# A minibinder against enamine/imine deaminase

## The starting design and its site

The starting design was a 63-residue minibinder that lay across surface loops of the target, enamine/imine deaminase. All structures and binding effects described here were computed, and experiments might show something different.

Target sequence: MKNVVKTDQAPGAIGPYSQGIQVGDMYFFSGQIPLVPSTGEMPEGIEAQAHQALKNVKGLLESQELSFSNVVKTTVFLDNMDDFTTVNGIYAEYFVEPYPARSAVEVAKLPKGALIEVEVIAKK

Starting binder sequence: RSGRVEVQKGPYIVIIDDDRYFILDAATKKRVSNVDSVTQDPNDPDIYRVIFESGTSFDVRTQ

The binder's third strand ran along the target. Binder Asp19 and Tyr21 formed backbone hydrogen bonds with target Ile14 and Gly12, respectively, while binder Arg20, Phe22 and Leu24 rested against target Pro11 and the loop from Ile33 to Gly40. Binder Asp17 and Asp18 made salt bridges with target Lys112, and binder Asp36 made one with target Lys6. Each new design was made from the best so far, called the baseline, and compared with it.

## Around target Ile14

The first design changed binder tyrosine 21 to leucine, and predicted affinity decreased relative to the baseline. Tyr21, on strand 3, had covered target Gly12, Ala13 and Ile14, and the variant could not be placed reliably on the target. A flat ring probably suits this stretch of exposed backbone better than a smaller, branched side chain. The mutation was dropped.

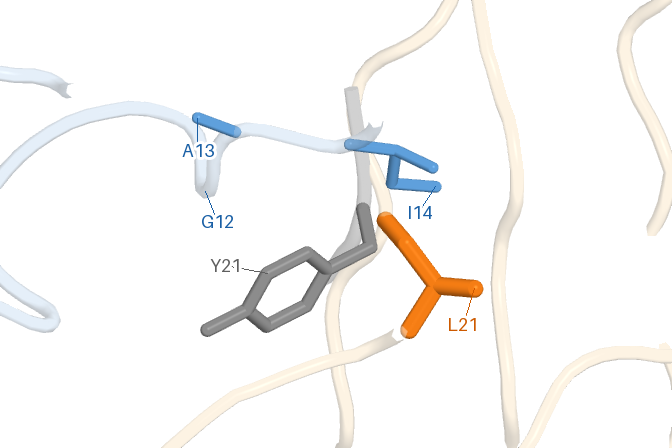
Tyrosine 21 to leucine, laid onto the earlier pose beside target Gly12, Ala13 and Ile14, with the old side chain gray, the new one orange and the target blue. Here and below, any dashes link polar atoms that lie close in one sampled model; the description keeps to bonds found in a majority of the models.

With binder arginine 1 to tyrosine, isoleucine 16 to leucine and aspartate 19 to asparagine, predicted recognition of the target was poorer. Arg1 had only grazed target Lys112, Ile16 had leaned on target Ile14, and Asp19 had bonded through its backbone to target Ile14 and Tyr17. No dependable binding mode emerged, so the cause was unresolved and the baseline stood.

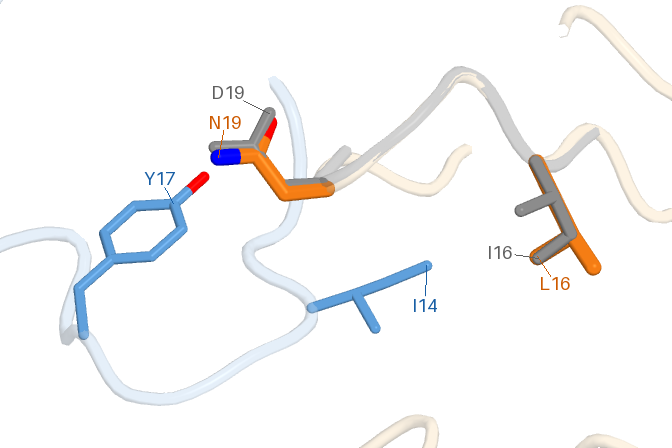
Aspartate 19 to asparagine and isoleucine 16 to leucine, with target Ile14 and Tyr17.

## Strand 3 and the surrounding loops

For binder leucine 24 to phenylalanine, modelled binding strength was much higher than for the baseline. Leu24, on strand 3, had touched only target Ser38, whereas the ring also reached Thr39. The broader nonpolar surface apparently outweighed the loss of packing between binder Arg31 and target Pro37. This design became the baseline.

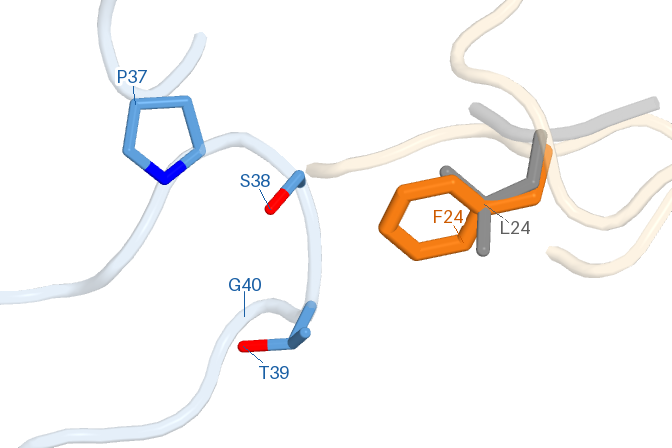
Leucine 24 to phenylalanine, with target Pro37, Ser38, Thr39 and Gly40.

The next design combined binder arginine 1 to glutamine with arginine 20 to tyrosine, and predicted affinity increased. Neutral Gln1 removed a positive charge that had sat close to target Lys112. On strand 3, Tyr20 kept the arginine's contacts with target Pro11 and Ile33 and added Leu35. Less repulsion, better hydrophobic packing or both could explain the gain, and the two mutations were carried forward.

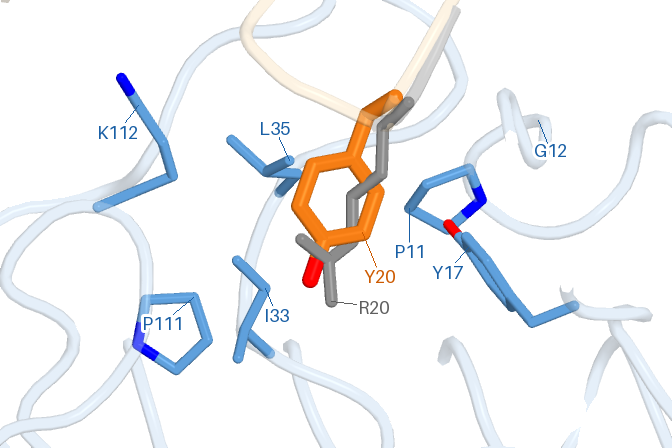
Arginine 20 to tyrosine, with target residues including Pro11, Ile33, Leu35 and Lys112.

In the design with binder aspartate 17 to valine, tyrosine 20 to proline and phenylalanine 22 to leucine, predicted recognition was far poorer. The variant's position on the target was uncertain. It lacked the charge that had paired with target Lys112 and the rings that had covered target Pro11, Ile33, Leu35, Pro37 and Gly40. Proline, which has no backbone amide hydrogen, may also have disturbed the strand. All three were discarded.

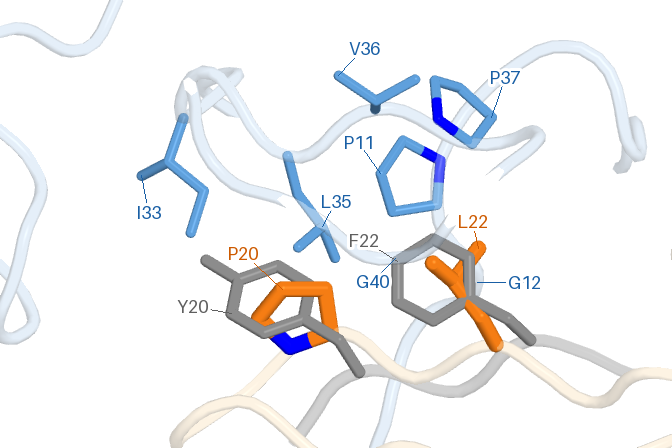
Tyrosine 20 to proline and phenylalanine 22 to leucine, with target residues including Pro11, Ile33, Leu35 and Pro37.

Binder aspartate 19 to phenylalanine, arginine 31 to lysine and aspartate 36 to glutamate together gave much lower computed binding strength. Phe19 kept the backbone hydrogen bonds but packed against target Ile14 instead of Tyr17. In the binder loop, Arg31 had bonded to the backbone of target Asp8 and Ala10; lysine, with fewer hydrogen-bond donors, held only Asp8 and leaned on Ser38. Glu36, on strand 4, lost the salt bridge and hydrogen bond to target Lys6, and binder Ser2 lost its hydrogen bond to target Lys112. The thinner polar network was a plausible cause, and the baseline remained.

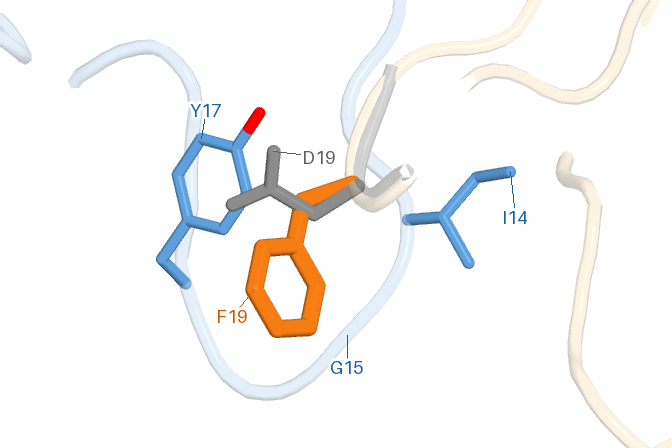
Aspartate 19 to phenylalanine, with target Ile14, Gly15 and Tyr17.

When binder arginine 4 to methionine was joined by phenylalanine 22 to tyrosine and phenylalanine 24 to tyrosine, predicted affinity fell sharply. Arg4, on strand 1, had made only glancing contact with target Thr39, Gly40 and Glu41, while both rings had pressed against the target's Leu35–Gly40 loop. Added hydroxyls could be costly to bury there, but without a credible model of the complex this remained conjecture. None was kept.

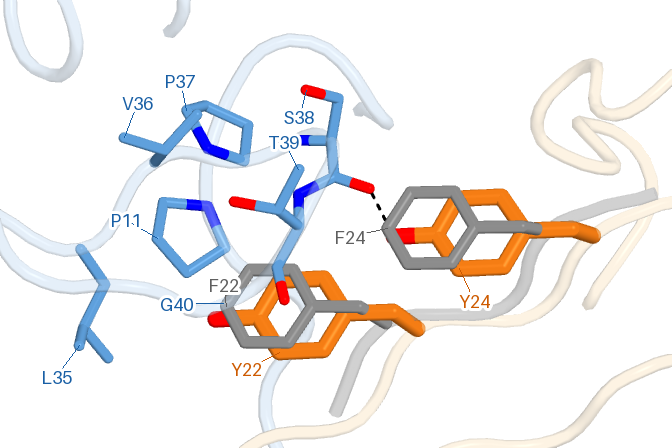
Phenylalanines 22 and 24 to tyrosine, with target Pro11 and Leu35 through Gly40.

With binder serine 2 to glutamate, phenylalanine 22 to leucine and aspartate 36 to glutamate, recognition was predicted to be much poorer. Leu22 retained target Pro37 and Gly40 but no longer reached Pro11 or Leu35, suggesting that it was too small to span them. Glu2 and Glu36 lost their predecessors' bonds to target Lys112 and Lys6, respectively. New bonds from binder Val35 and Glu53 to target Lys6 evidently did not compensate, and the design was set aside.

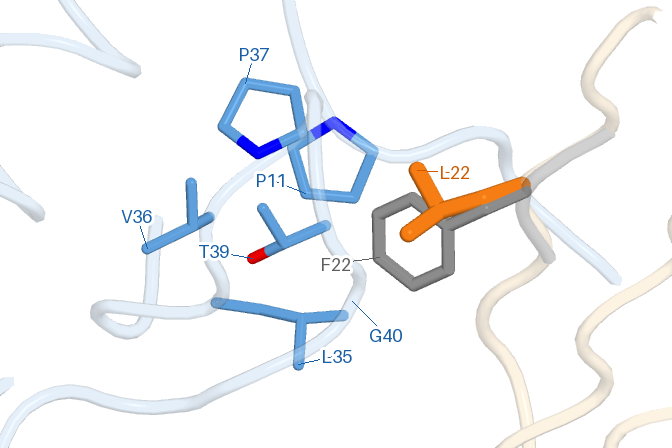
Phenylalanine 22 to leucine, with target residues including Pro11, Leu35, Pro37 and Gly40.

For binder phenylalanine 24 to alanine, expected binding strength was far below the baseline. The methyl group merely brushed target Ser38, where the ring had covered Ser38 and Thr39. Other contacts shifted: binder Ile15 picked up target Thr39, for example, while binder Asp17 and Asp18 stopped packing against target Lys112. As with leucine, less side chain at position 24 appeared to mean weaker predicted binding, and Phe24 stayed.

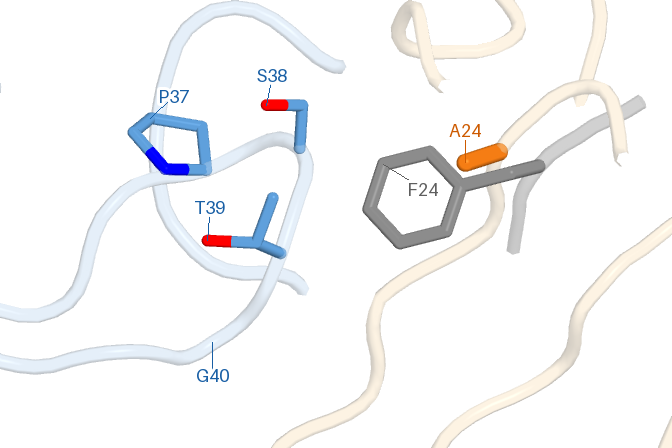
Phenylalanine 24 to alanine, with target Pro37, Ser38, Thr39 and Gly40.

## The interface rim and the central strand

A design carrying binder glycine 3 to phenylalanine, isoleucine 16 to leucine and isoleucine 47 to threonine showed increased predicted affinity. Phe3 added only a light touch on target Lys112, Leu16 met target Ile14 as isoleucine had, and position 47 on strand 5 still made no stable contact. Binder Arg4 gained a hydrogen bond to the backbone of target Gly40, while binder Ser2 lost its bond to target Lys112. These small shifts did not clearly explain the gain. All three mutations entered the baseline.

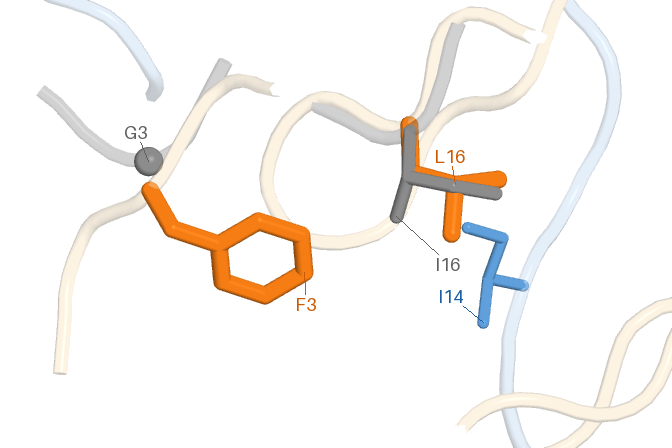
Isoleucine 16 to leucine and glycine 3 to phenylalanine, with target Ile14.

In the variant with binder phenylalanine 22 to threonine, phenylalanine 24 to leucine and arginine 31 to asparagine, modelled recognition was far poorer. Thr22 only skimmed the target loop, and Leu24 gave up target Thr39. Asn31 bonded to the backbone of target Pro37 in place of Asp8 and Ala10. Each side chain was shorter, and the lost reach probably accounted for the result. The baseline was retained.

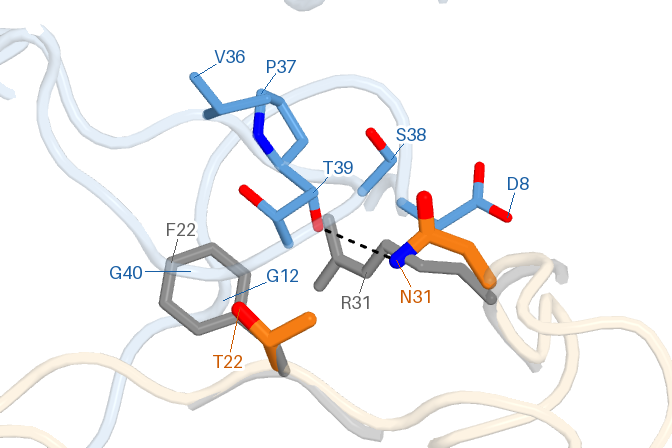
Phenylalanine 22 to threonine and arginine 31 to asparagine, with target residues including Asp8, Pro37 and Gly40.

Predicted binding strength for binder serine 2 to proline was about level with the baseline. By this stage Ser2, in the N-terminal loop, hardly met target Lys112, and proline made no lasting contact, so there was seemingly little to lose. The mutation was not adopted.

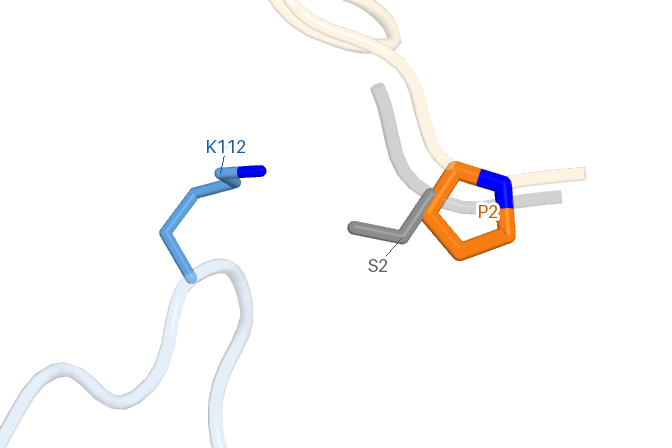
Serine 2 to proline, with target Lys112.

Binder tyrosine 20 to glutamate was paired with phenylalanine 22 to isoleucine, and computed affinity dropped steeply. The complex could not be modelled with confidence. A carboxylate would be a poor partner for target Ile33 and Leu35, where Tyr20 had rested, and isoleucine may have lacked the ring's span from target Pro11 to Gly40. Neither was kept.

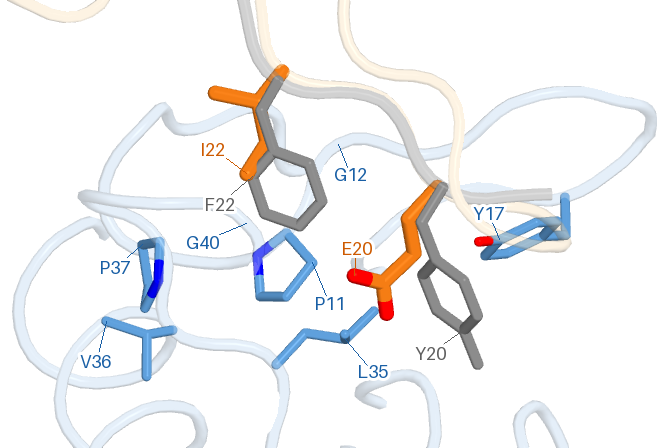
Tyrosine 20 to glutamate and phenylalanine 22 to isoleucine, laid onto the earlier pose near target Pro11, Leu35 and Pro37.

With binder tyrosine 21 to threonine and phenylalanine 22 to methionine, predicted recognition was much poorer. No trustworthy placement was found. One ring had covered target Gly12 through Ile14 and the other target Pro11, Leu35, Pro37 and Gly40; a short polar side chain and a flexible one presumably could not replace those surfaces. The baseline was unchanged.

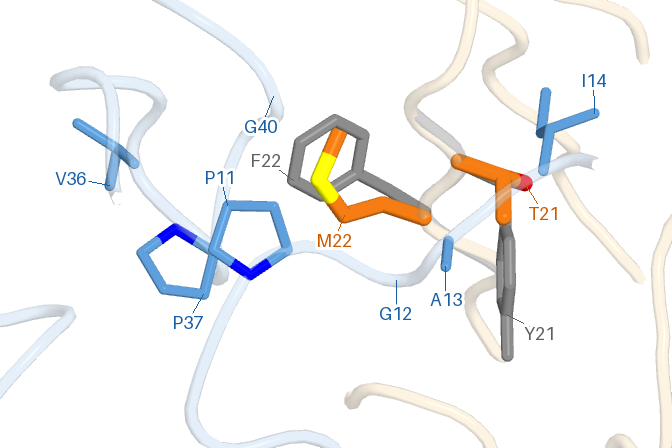
Phenylalanine 22 to methionine and tyrosine 21 to threonine, with target residues including Pro11 through Ile14 and Pro37.

For binder valine 50 to isoleucine, expected binding strength was roughly the same as before. Neither side chain on strand 5 made steady contact with the target, which fitted the neutral result of this conservative exchange. Val50 remained.

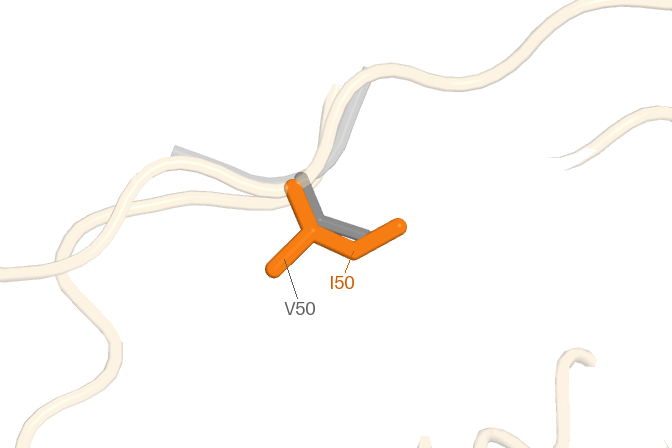
Valine 50 to isoleucine, with no target residue close enough to be drawn.

Combining binder phenylalanine 22 to arginine, phenylalanine 24 to leucine and aspartate 36 to glutamate greatly decreased predicted affinity. The binding mode was again uncertain. Arginine put a charge where Phe22 had met nonpolar target residues, and the other two substitutions had previously lost contacts with target Thr39 and Lys6. Any of these could have contributed, and none was carried forward.

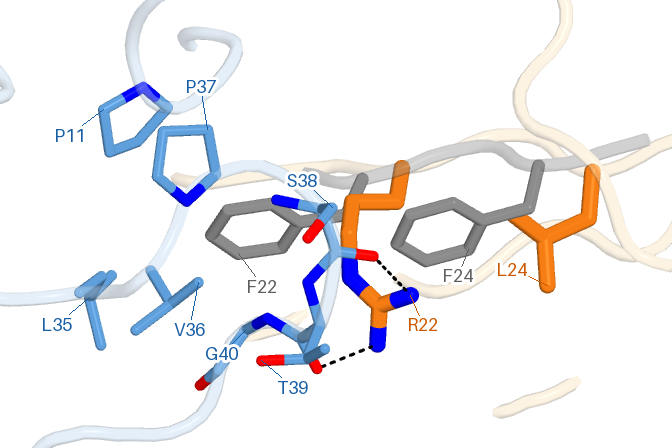
Phenylalanine 22 to arginine and phenylalanine 24 to leucine, with target Pro11 and Leu35 through Gly40.

In the binder glutamate 6 to arginine variant, predicted recognition was poorer. Glu6, on strand 1, had made no stable contact, whereas Arg6 formed a salt bridge with target Glu41. However, binder Arg4 lost its own bridge to that residue and its hydrogen bond to target Gly40, and binder Asp17 stopped packing against target Lys112. The new arginine seemed to displace an existing interaction, and added contacts from binder Gln1 and Phe3 did not make up the difference. Glu6 was retained.

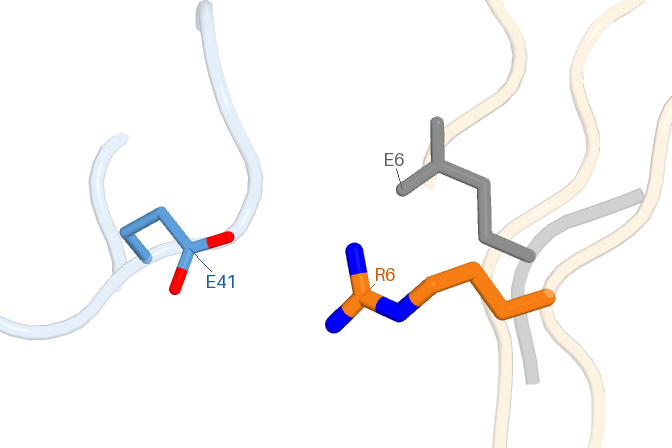
Glutamate 6 to arginine, with target Glu41.

## The resulting interface

The best design carried Gln1, Phe3, Leu16, Tyr20, Phe24 and Thr47. It was predicted to bind far better than the starting design, with a confidently modelled interface.

Best binder sequence: QSFRVEVQKGPYIVILDDDYYFIFDAATKKRVSNVDSVTQDPNDPDTYRVIFESGTSFDVRTQ

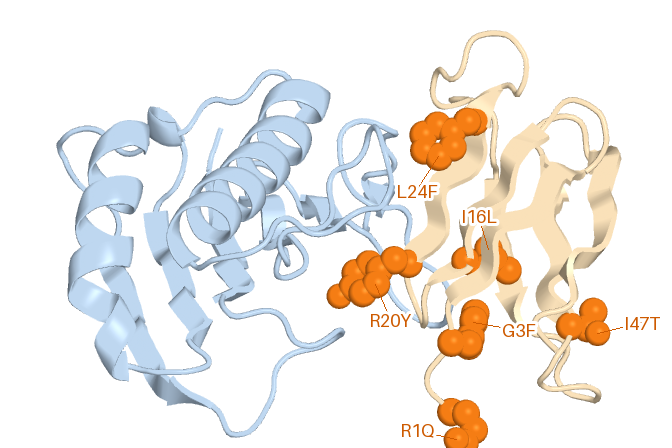
The whole final complex, with the target pale blue, the binder pale orange and the side chains that differ from the start as orange spheres.

The predictions favored an aromatic third strand. Binder Tyr20 lay on target Ile33 and Leu35, Tyr21 on target Gly12 through Ile14, Phe22 between target Pro11 and the Leu35–Gly40 loop, and Phe24 on target Ser38 and Thr39. Single mutations supported the rings at positions 21 and 24. Every design that replaced Phe22 fared much worse, although each also carried other mutations.

Around this strand, the favored design surrounded target Ile14 with binder Leu16, Val38 and Tyr48 and kept the backbone hydrogen bonds of binder Asp19 and Tyr21. It matched charges at the rim, setting binder Asp17 and Asp18 against target Lys112, binder Asp36 against target Lys6, and binder Arg4 against target Glu41. Binder Arg31 supplied a long hydrogen-bond donor for the backbone of target Asp8 and Ala10.

The predictions argued against shrinking the aromatic side chains or adding an arginine that competes for target Glu41. Less directly, they disfavored charges on the nonpolar patch, a positive charge beside target Lys112, and glutamate in place of binder Asp36.